# Substitutions in a minibinder against a DUF3757 domain-containing protein

The starting design is a 65-residue minibinder that lays two helices against a DUF3757 domain-containing protein from Oceanospirillales. All structures and outcomes described here are computational predictions, and none has been measured.

Target sequence: MLFKGVLLGLLLVSQWTLAAESEIYLLGRFTYKGTPVSQAVILTDKRVTELEQCRDFVRYQVRGTKRGKNYYRHYVRAQRKGVNIVAHYSCIETSLNVSRWNAHDFYDKVYLVDLRSGQHFTRYADTNSCWAAIRKDPDKHSRKLYCAKMNQTLLPVE

Starting design: MKDTEKERQELLEIVRQQLRDAKKELARHIANADKVSPQEYRDIVPEFIILIDELKLIIEWLESQ

Co-folded model of the target and the binder:
């Protein structure tokens, strides 16, 4: 009786603490070489439930392979004569509500992406206001701090 | 240093030409909108709009250097 009541109470507390569950995502950054102009995508795959699985995917699927080349082509049609795209992939774990990527949605949402300590995304009105925020940061040259256009929303779970 | 500025100017020249070409192609697609399927128009025009916006951002960045 008493022991079963304690287990029920622990489960209820666990439900509250698990209300902000996190998910594993692949973060792709696609940058016009020689500039900071970037697009980003945040993708999920139901077969990838752990951070190590995502890291293995990045190592195996994208590094030194044609699959990495095809992967970015689906999301960014930026292969133009004389203007190259540099693709960078990373794995993130976040409790943010990330909208599904959709090819028909415009890349009109600007985010400051901060990967220096955790994964932080801050919405900005436009790319120039985001660049202004980076110029004020003491780590303004960090490769883990950048502005990117997305066609997805990243909202806190309510 | 001189090589960096030369590379920047070469990229500017390339991107400026691509912006002119993209604007011309978008105008052509808009002018011919009633001669193509709605699905084709909806697939092509947003791609050019996105491209034009990205090219403008690249130019703005390079000019601010």
């Amino acid at each position: 009786m008493l022991f079963k009541g304690v287990l029920l109470g622990l489960l209820l507390v666990s439900q509250w603490t698990l209300a902000a569950e996190s998910e594993i995502y692949l973060l792709g950054r696609f940058t016009y070489k020689g500039t900071p102009v970037s697009q980003a995508v945040i993708l999920t795959d139901k077969r990838v439930t752990e951070l190590e699985q995502c890291r293995d995917f990045v190592r195996y699927q994208v590094r030194g392979t044609k699959r990495g080349k095809n992967y970015y082509r689906h999301y960014v049609r930026a292969q133009r004569k004389g203007v190259n795209i540099v693709a960078h992939y990373s794995c993130i774990e976040t409790s943010l509500n990330v909208s599904r990527w959709n090819a028909h949605d415009f890349y009109d949402k600007v985010y400051l992406v901060d990967l220096r300590s955790g994964q932080h995304f801050t919405r900005y009105a436009d790319t120039n206001s985001c660049w202004a925020a980076i110029r004020k940061d003491p780590d303004k040259h960090s490769r883990k701090l950048y502005c990117a256009k997305m066609n997805q929303t990243l909202l806190p779970v309510e | 240093m001189k090589d960096t500025e030369k590379e920047r100017q070469e990229l500017l020249e390339i991107v400026r030409q691509q912006l002119r070409d993209a604007k011309k192609e978008l105008a052509r697609h808009i002018a011919n909108a009633d001669k193509v399927s709605p699905q084709e128009y909806r697939d092509i025009v947003p791609e050019f709009i996105i491209l034009i916006d990205e090219l403008k951002l690249i130019i703005e960045w390079l000019e601010s250097q």

The binder's second helix supplies most of the interface. Its Pro46 and Ile50 rest on target Phe106, Leu51 on target Arg80, Leu57 on target Thr127, Ile58 on target Tyr32 and Val37, and Trp61 on target Pro36. Binder Glu47 and Asp53 form salt bridges with target Arg77 and Lys149, respectively. On the first helix, Leu11 meets target Val83, while Gln18 lies against target Arg80 and hydrogen-bonds to the backbone of target Lys81. Each mutant is made from, and compared with, the running best, initially this design.

## Ile58→Phe

Ile58→Phe is predicted to bind far more weakly. The binder's isoleucine sits against target Tyr32 and Val37, whereas the mutant cannot be placed reliably. A rigid aromatic ring may be too bulky for this hydrophobic site.

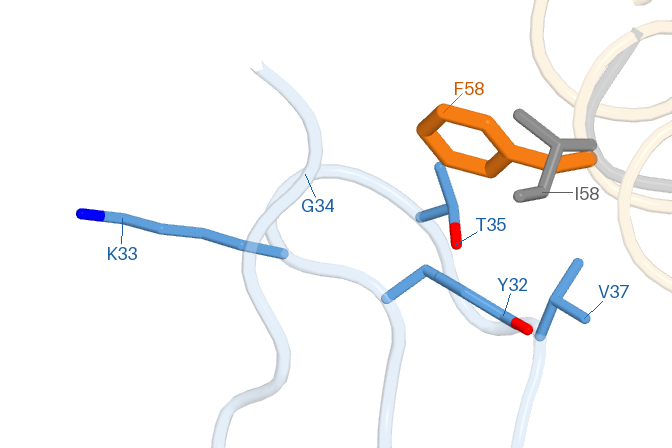
Ile58→Phe laid onto the earlier pose near target Tyr32 and Val37, with the old side chain gray, the new one orange and target residues blue. Each close-up shows one of several predicted models, with close polar atoms joined by dashes; the text follows the consensus of the predictions, so the two can differ.

## Leu57→Val

Leu57→Val gives a predicted loss. Leucine reaches target Thr127 from the second helix, and the shorter valine yields no dependable binding geometry. Reduced reach or valine's lower helix propensity could be responsible.

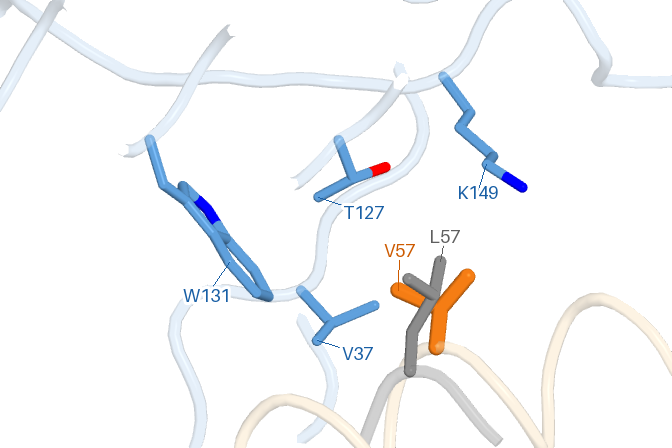
Leu57→Val with target Val37, Thr127, Trp131 and Lys149.

## Ile14→Glu + Pro46→Arg

Ile14→Glu + Pro46→Arg leaves predicted binding about the same. On the first helix, Ile14 only grazes target Lys81, Gly82 and Val83, while glutamate settles against Gly82. Binder Arg46 retains proline's contact with target Phe106, leans on target His104 and hydrogen-bonds to its backbone. Binder Asp43 also gains a hydrogen bond to that histidine, and binder Ile49 meets the phenylalanine. These added contacts bring no evident advantage, and the pair is not kept.

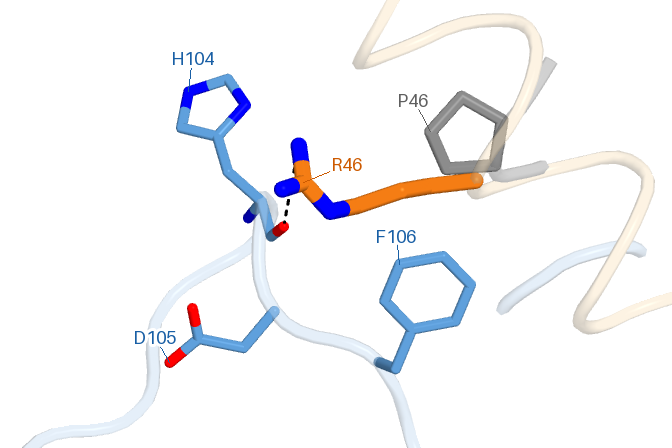
Pro46→Arg beside target His104, Asp105 and Phe106.

## Glu54→Val

The calculation disfavors Glu54→Val. The glutamate, on the second helix, makes only glancing contact with target Tyr32, Gln39 and Lys149, and the mutant's placement is uncertain. Such slight contacts do little to explain the loss.

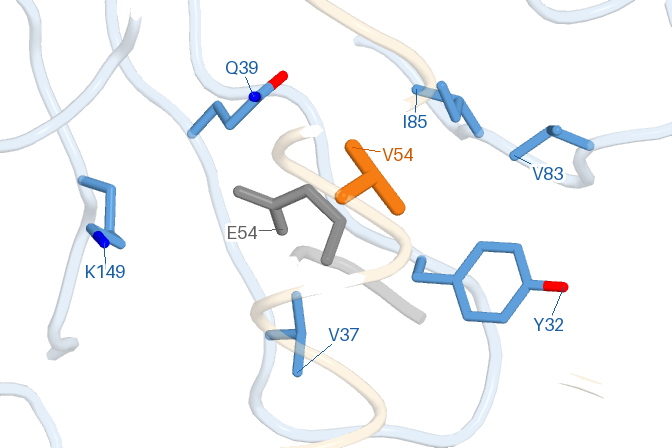
Glu54→Val among target Tyr32, Val37, Gln39, Ile85 and Lys149.

## Ile58→Leu

Ile58→Leu is expected to reduce affinity. Isoleucine's fit against target Tyr32 and Val37 gives way to a poorly defined complex. Because the two side chains share size and hydrophobicity but branch at different carbons, the site appears sensitive to shape.

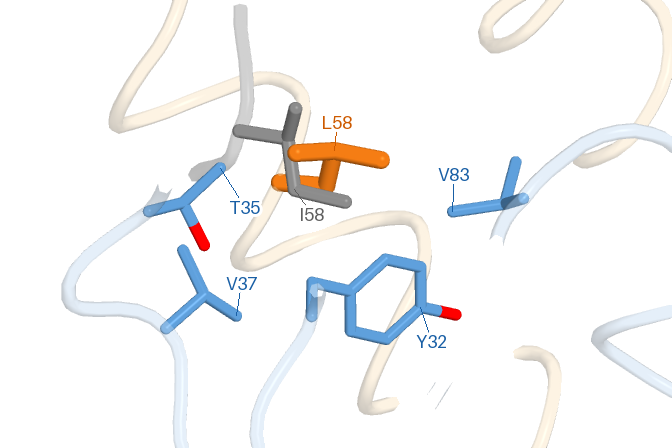
Ile58→Leu with target Tyr32, Thr35, Val37 and Val83.

## Asp53→Tyr + Ile58→Val

The mutant Asp53→Tyr + Ile58→Val is predicted to bind worse. Tyrosine removes the charge that pairs with target Lys149, and valine shortens the side chain facing target Tyr32 and Val37. No trustworthy arrangement emerges. Losing the salt bridge is a plausible cause, but the two substitutions cannot be judged separately.

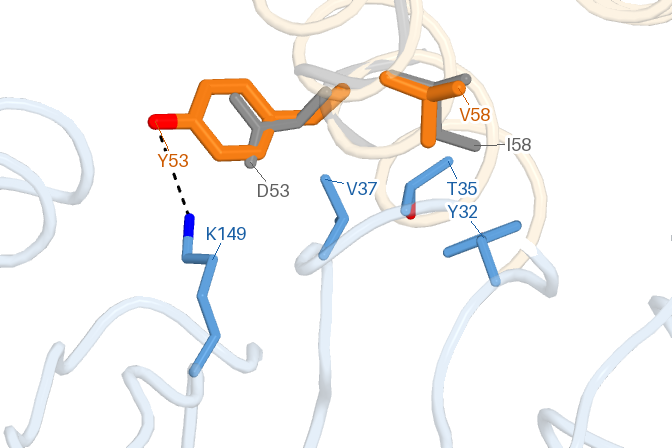
Asp53→Tyr + Ile58→Val with target Tyr32, Thr35, Val37 and Lys149.

## Trp61→Gln

Trp61→Gln produces a large predicted loss. The binder's tryptophan covers Pro36 in a target loop, and with glutamine the model finds no convincing way to dock. Aromatic faces pair well with proline rings, and a flexible polar amide probably cannot replace that surface.

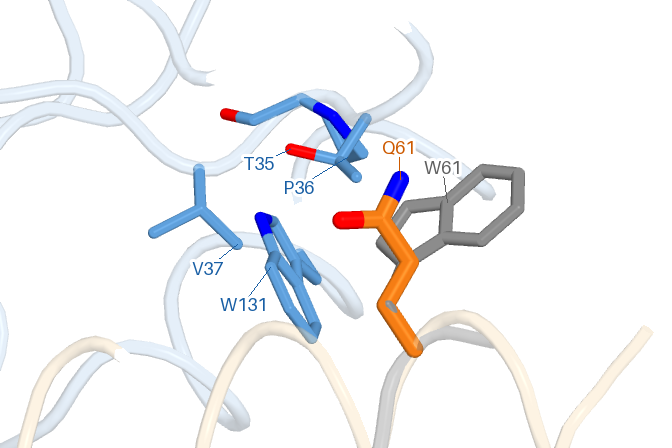
Trp61→Gln superimposed on the earlier pose, with target Thr35, Pro36, Val37 and Trp131.

## Val15→Leu

With Val15→Leu, the design is predicted to bind more weakly. Valine on the first helix just brushes target Val83, and the mutant's contacts cannot be assigned with confidence. The longer side chain may crowd its surroundings, although the contacts do not establish this.

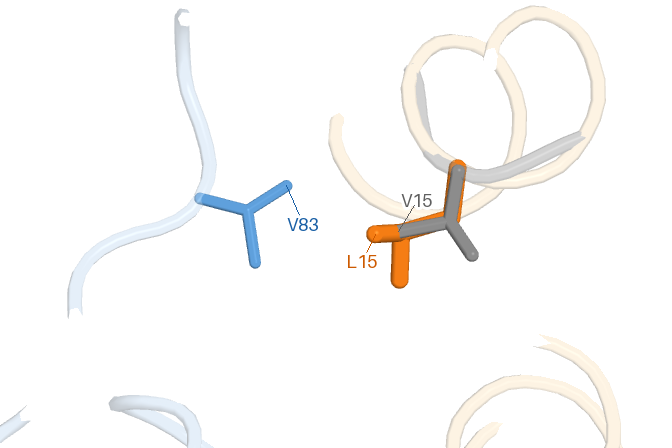
Val15→Leu laid onto the earlier pose beside target Val83.

## Pro46→Phe

Pro46→Phe is neither favored nor disfavored by the calculation. The ring keeps the contact with target Phe106 and adds target His104, while binder Leu51 gains target Ala78. Taken with the arginine mutant, this suggests that position 46 accepts quite different side chains without profiting from them. Proline is retained.

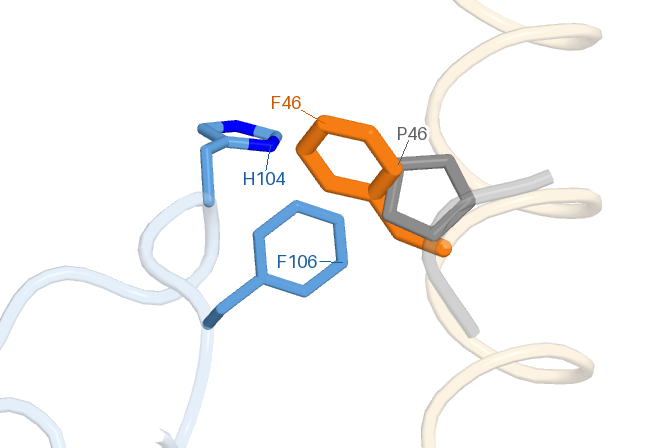
Pro46→Phe with target His104 and Phe106.

## Leu51→Tyr

A predicted loss follows from Leu51→Tyr. Leucine on the second helix lies along target Arg80, but the tyrosine mutant has no well-determined position on the target. The larger ring and its hydroxyl may fit poorly where an aliphatic group suffices.

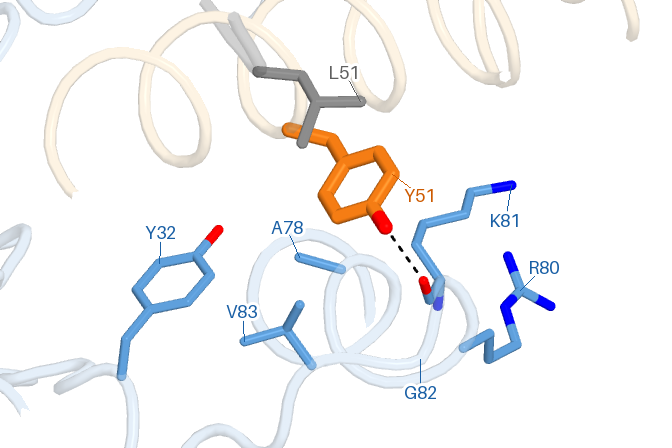
Leu51→Tyr near target Tyr32, Ala78, Arg80 and Val83.

## Leu57→His

Leu57→His is predicted to bind worse. Leucine touches target Thr127, while the histidine complex is too uncertain to interpret. A mostly neutral polar ring may give up leucine's packing without offering a compensating interaction.

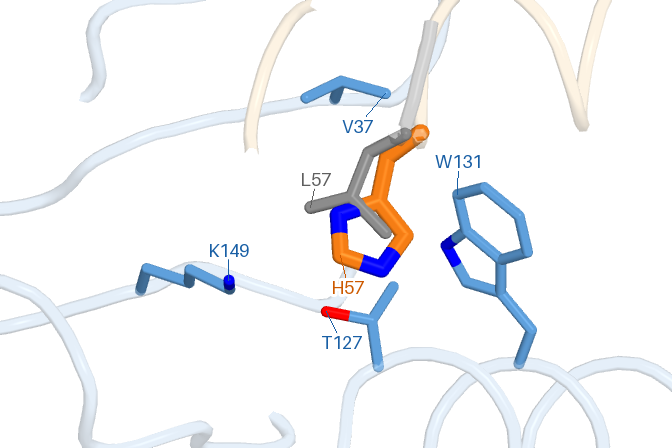
Leu57→His with target Val37, Thr127, Trp131 and Lys149.

## Ile58→Asp

Ile58→Asp is strongly disfavored by the calculation. Nonpolar contact with target Tyr32 and Val37 is exchanged for an unresolved binding mode. Burying a carboxylate there would probably cost its hydration without supplying a countercharge. The starting design remains the running best.

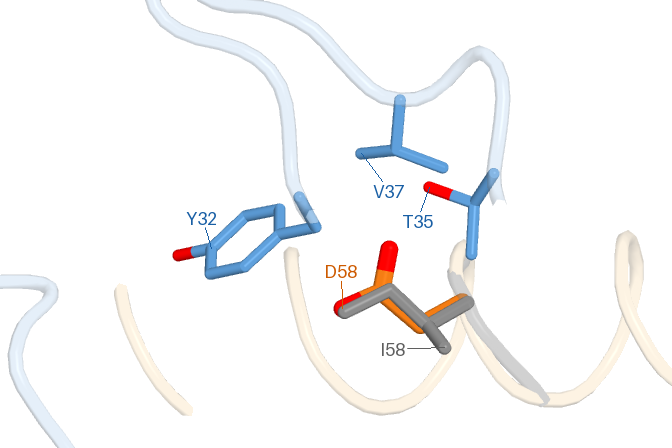
Ile58→Asp overlaid on the earlier pose, with target Tyr32, Thr35 and Val37.

## Leu57→Asp

Leu57→Asp is predicted to bind more tightly and becomes the running best. In place of leucine's contact with target Thr127, aspartate forms a salt bridge with target Lys149. Charge pairing, which neither valine nor histidine can offer a lysine, is the likely advantage.

The binder also shifts, which may contribute. Its Asp43 now meets target His104, and its Glu47 lies against target Arg73 in a salt bridge. Binder Gln18 loses its contacts with target Arg80 and Lys81, and binder Pro46 leaves target Phe106.

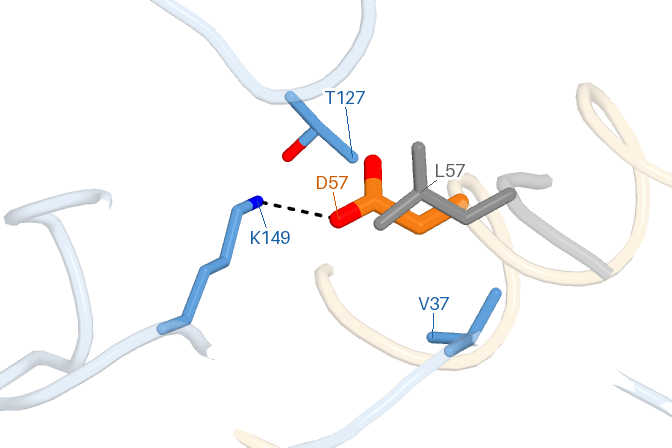
Leu57→Asp with target Val37, Thr127 and Lys149.

## Asp57→Tyr

Asp57→Tyr is expected to reduce affinity sharply. Tyrosine cannot maintain the salt bridge with target Lys149, and the mutant lacks a credible docked position. The result supports a preference for a small acid, although added bulk may matter alongside lost charge. Binder Asp57 stays.

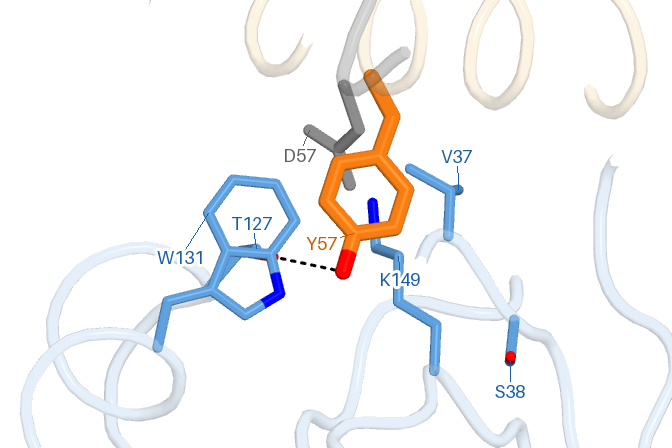
Asp57→Tyr near target Val37, Thr127, Trp131 and Lys149.

## Glu54→Phe

Glu54→Phe gives a large predicted gain and is carried forward with Asp57. In the shifted pose, glutamate lies against target Val37, Gln39 and Tyr75 and hydrogen-bonds to Gln39. Phenylalanine gives up that bond but keeps these neighbors and extends to target Ser38 and Ile85. The gain comes even though binder Glu47 loses its salt bridge to target Arg73, and binder Ile50 and Leu51 leave target His74.

The ring probably fills a largely nonpolar site without the cost of burying a charge. Valine may be too small to do so, although that mutant lacks Asp57 and is not directly comparable.

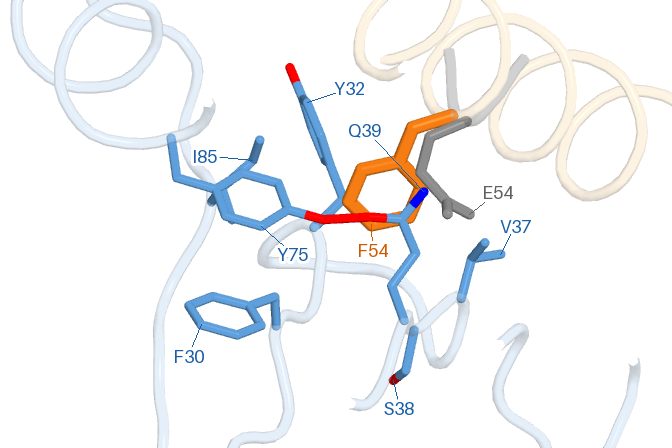
Glu54→Phe among target Val37, Ser38, Gln39, Tyr75 and Ile85.

## Arg42→Ala

Arg42→Ala makes no appreciable difference to predicted affinity. Either side chain merely skims target His104, suggesting that this second-helix position is peripheral. The running best keeps its arginine.

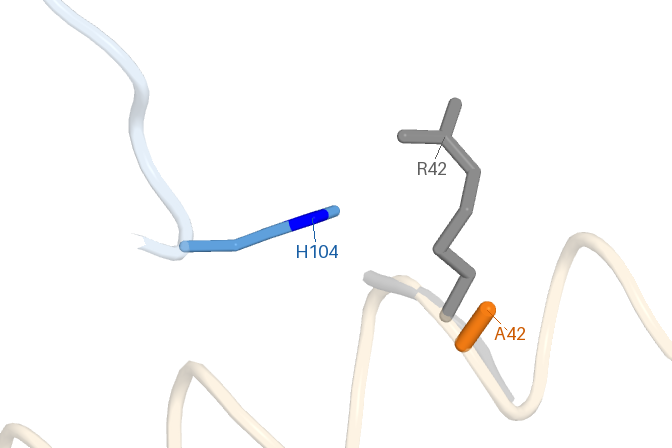
Arg42→Ala beside target His104.

## Asp3→Met + Ile58→Val

The mutant Asp3→Met + Ile58→Val is favored by the calculation, and both substitutions are kept. In the binder's N-terminal loop, Asp3 has no persistent partner, whereas methionine lightly touches target Gly34, and binder Met1 comes to rest on target Thr35. Binder Val58 preserves isoleucine's contacts with target Tyr32 and Val37, perhaps because both side chains branch at the β-carbon. Neither substitution is tested alone, so neither can take the credit.

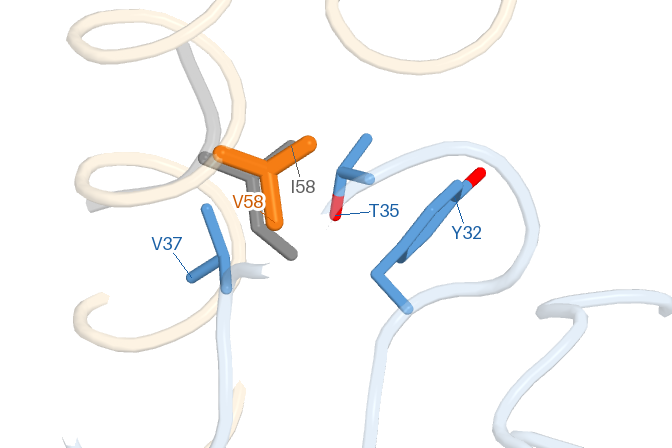
Ile58→Val with target Tyr32, Thr35 and Val37.

## Gln18→Asn + Ile50→Leu

Gln18→Asn + Ile50→Leu is predicted to bind about as well as the running best and is not adopted. Asparagine keeps glutamine's hydrogen bond to target Tyr32 and its contact with target Val83, but loses the bond to the backbone of target Gly82. Binder Leu50 stays on target His104, trades target Tyr107 for Phe106, and hydrogen-bonds through its own backbone to target Tyr75. Binder Met1 leaves target Thr35. These changes may be minor or may offset one another.

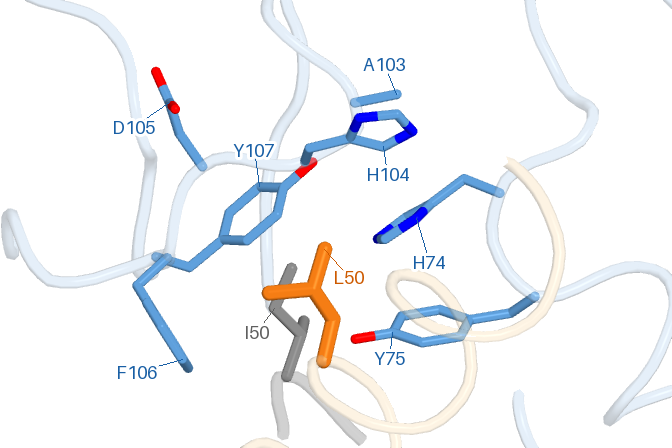
Ile50→Leu near target Tyr75, His104, Phe106 and Tyr107.

## Asp3→Met + Glu54→Phe + Leu57→Asp + Ile58→Val

The best design overall combines these four substitutions. It is predicted to bind far better than the start, with a confidently modelled interface.

Final design: MKMTEKERQELLEIVRQQLRDAKKELARHIANADKVSPQEYRDIVPEFIILIDFLKDVIEWLESQ

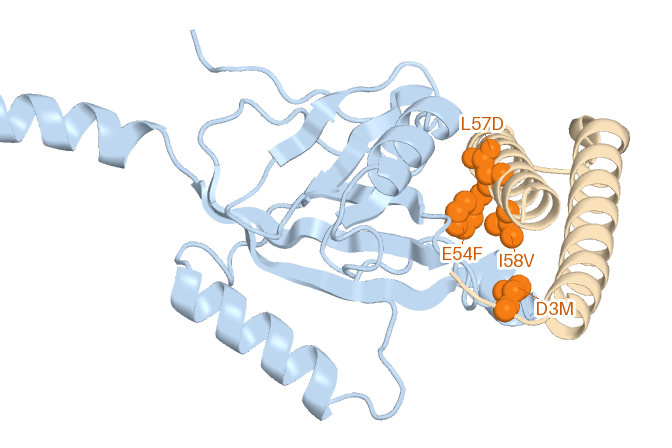
The final complex, with the target pale blue, the binder pale orange and the side chains that differ from the start as orange spheres.

The predictions favor a second helix that offers closely fitted hydrophobic groups beside an acidic patch. At binder position 54 they favor an aromatic ring, which in the final design spans target Thr31, Val37, Ser38, Gln39, Tyr75 and Ile85. Aspartate at 57 joins binder Asp53 in pairing with target Lys149. Position 58 suits a compact β-branched side chain, isoleucine or valine, against target Tyr32 and Val37, and position 61 suits tryptophan over target Pro36 and its neighbors. Binder positions 42 and 46, near target His104, appear more permissive.

The calculation disfavors phenylalanine, leucine or aspartate at binder position 58, glutamine at 61, valine at 54, and the larger replacements tried for Val15 and Leu51. It likewise argues against removing the negative charge that faces target Lys149, most clearly at binder position 57.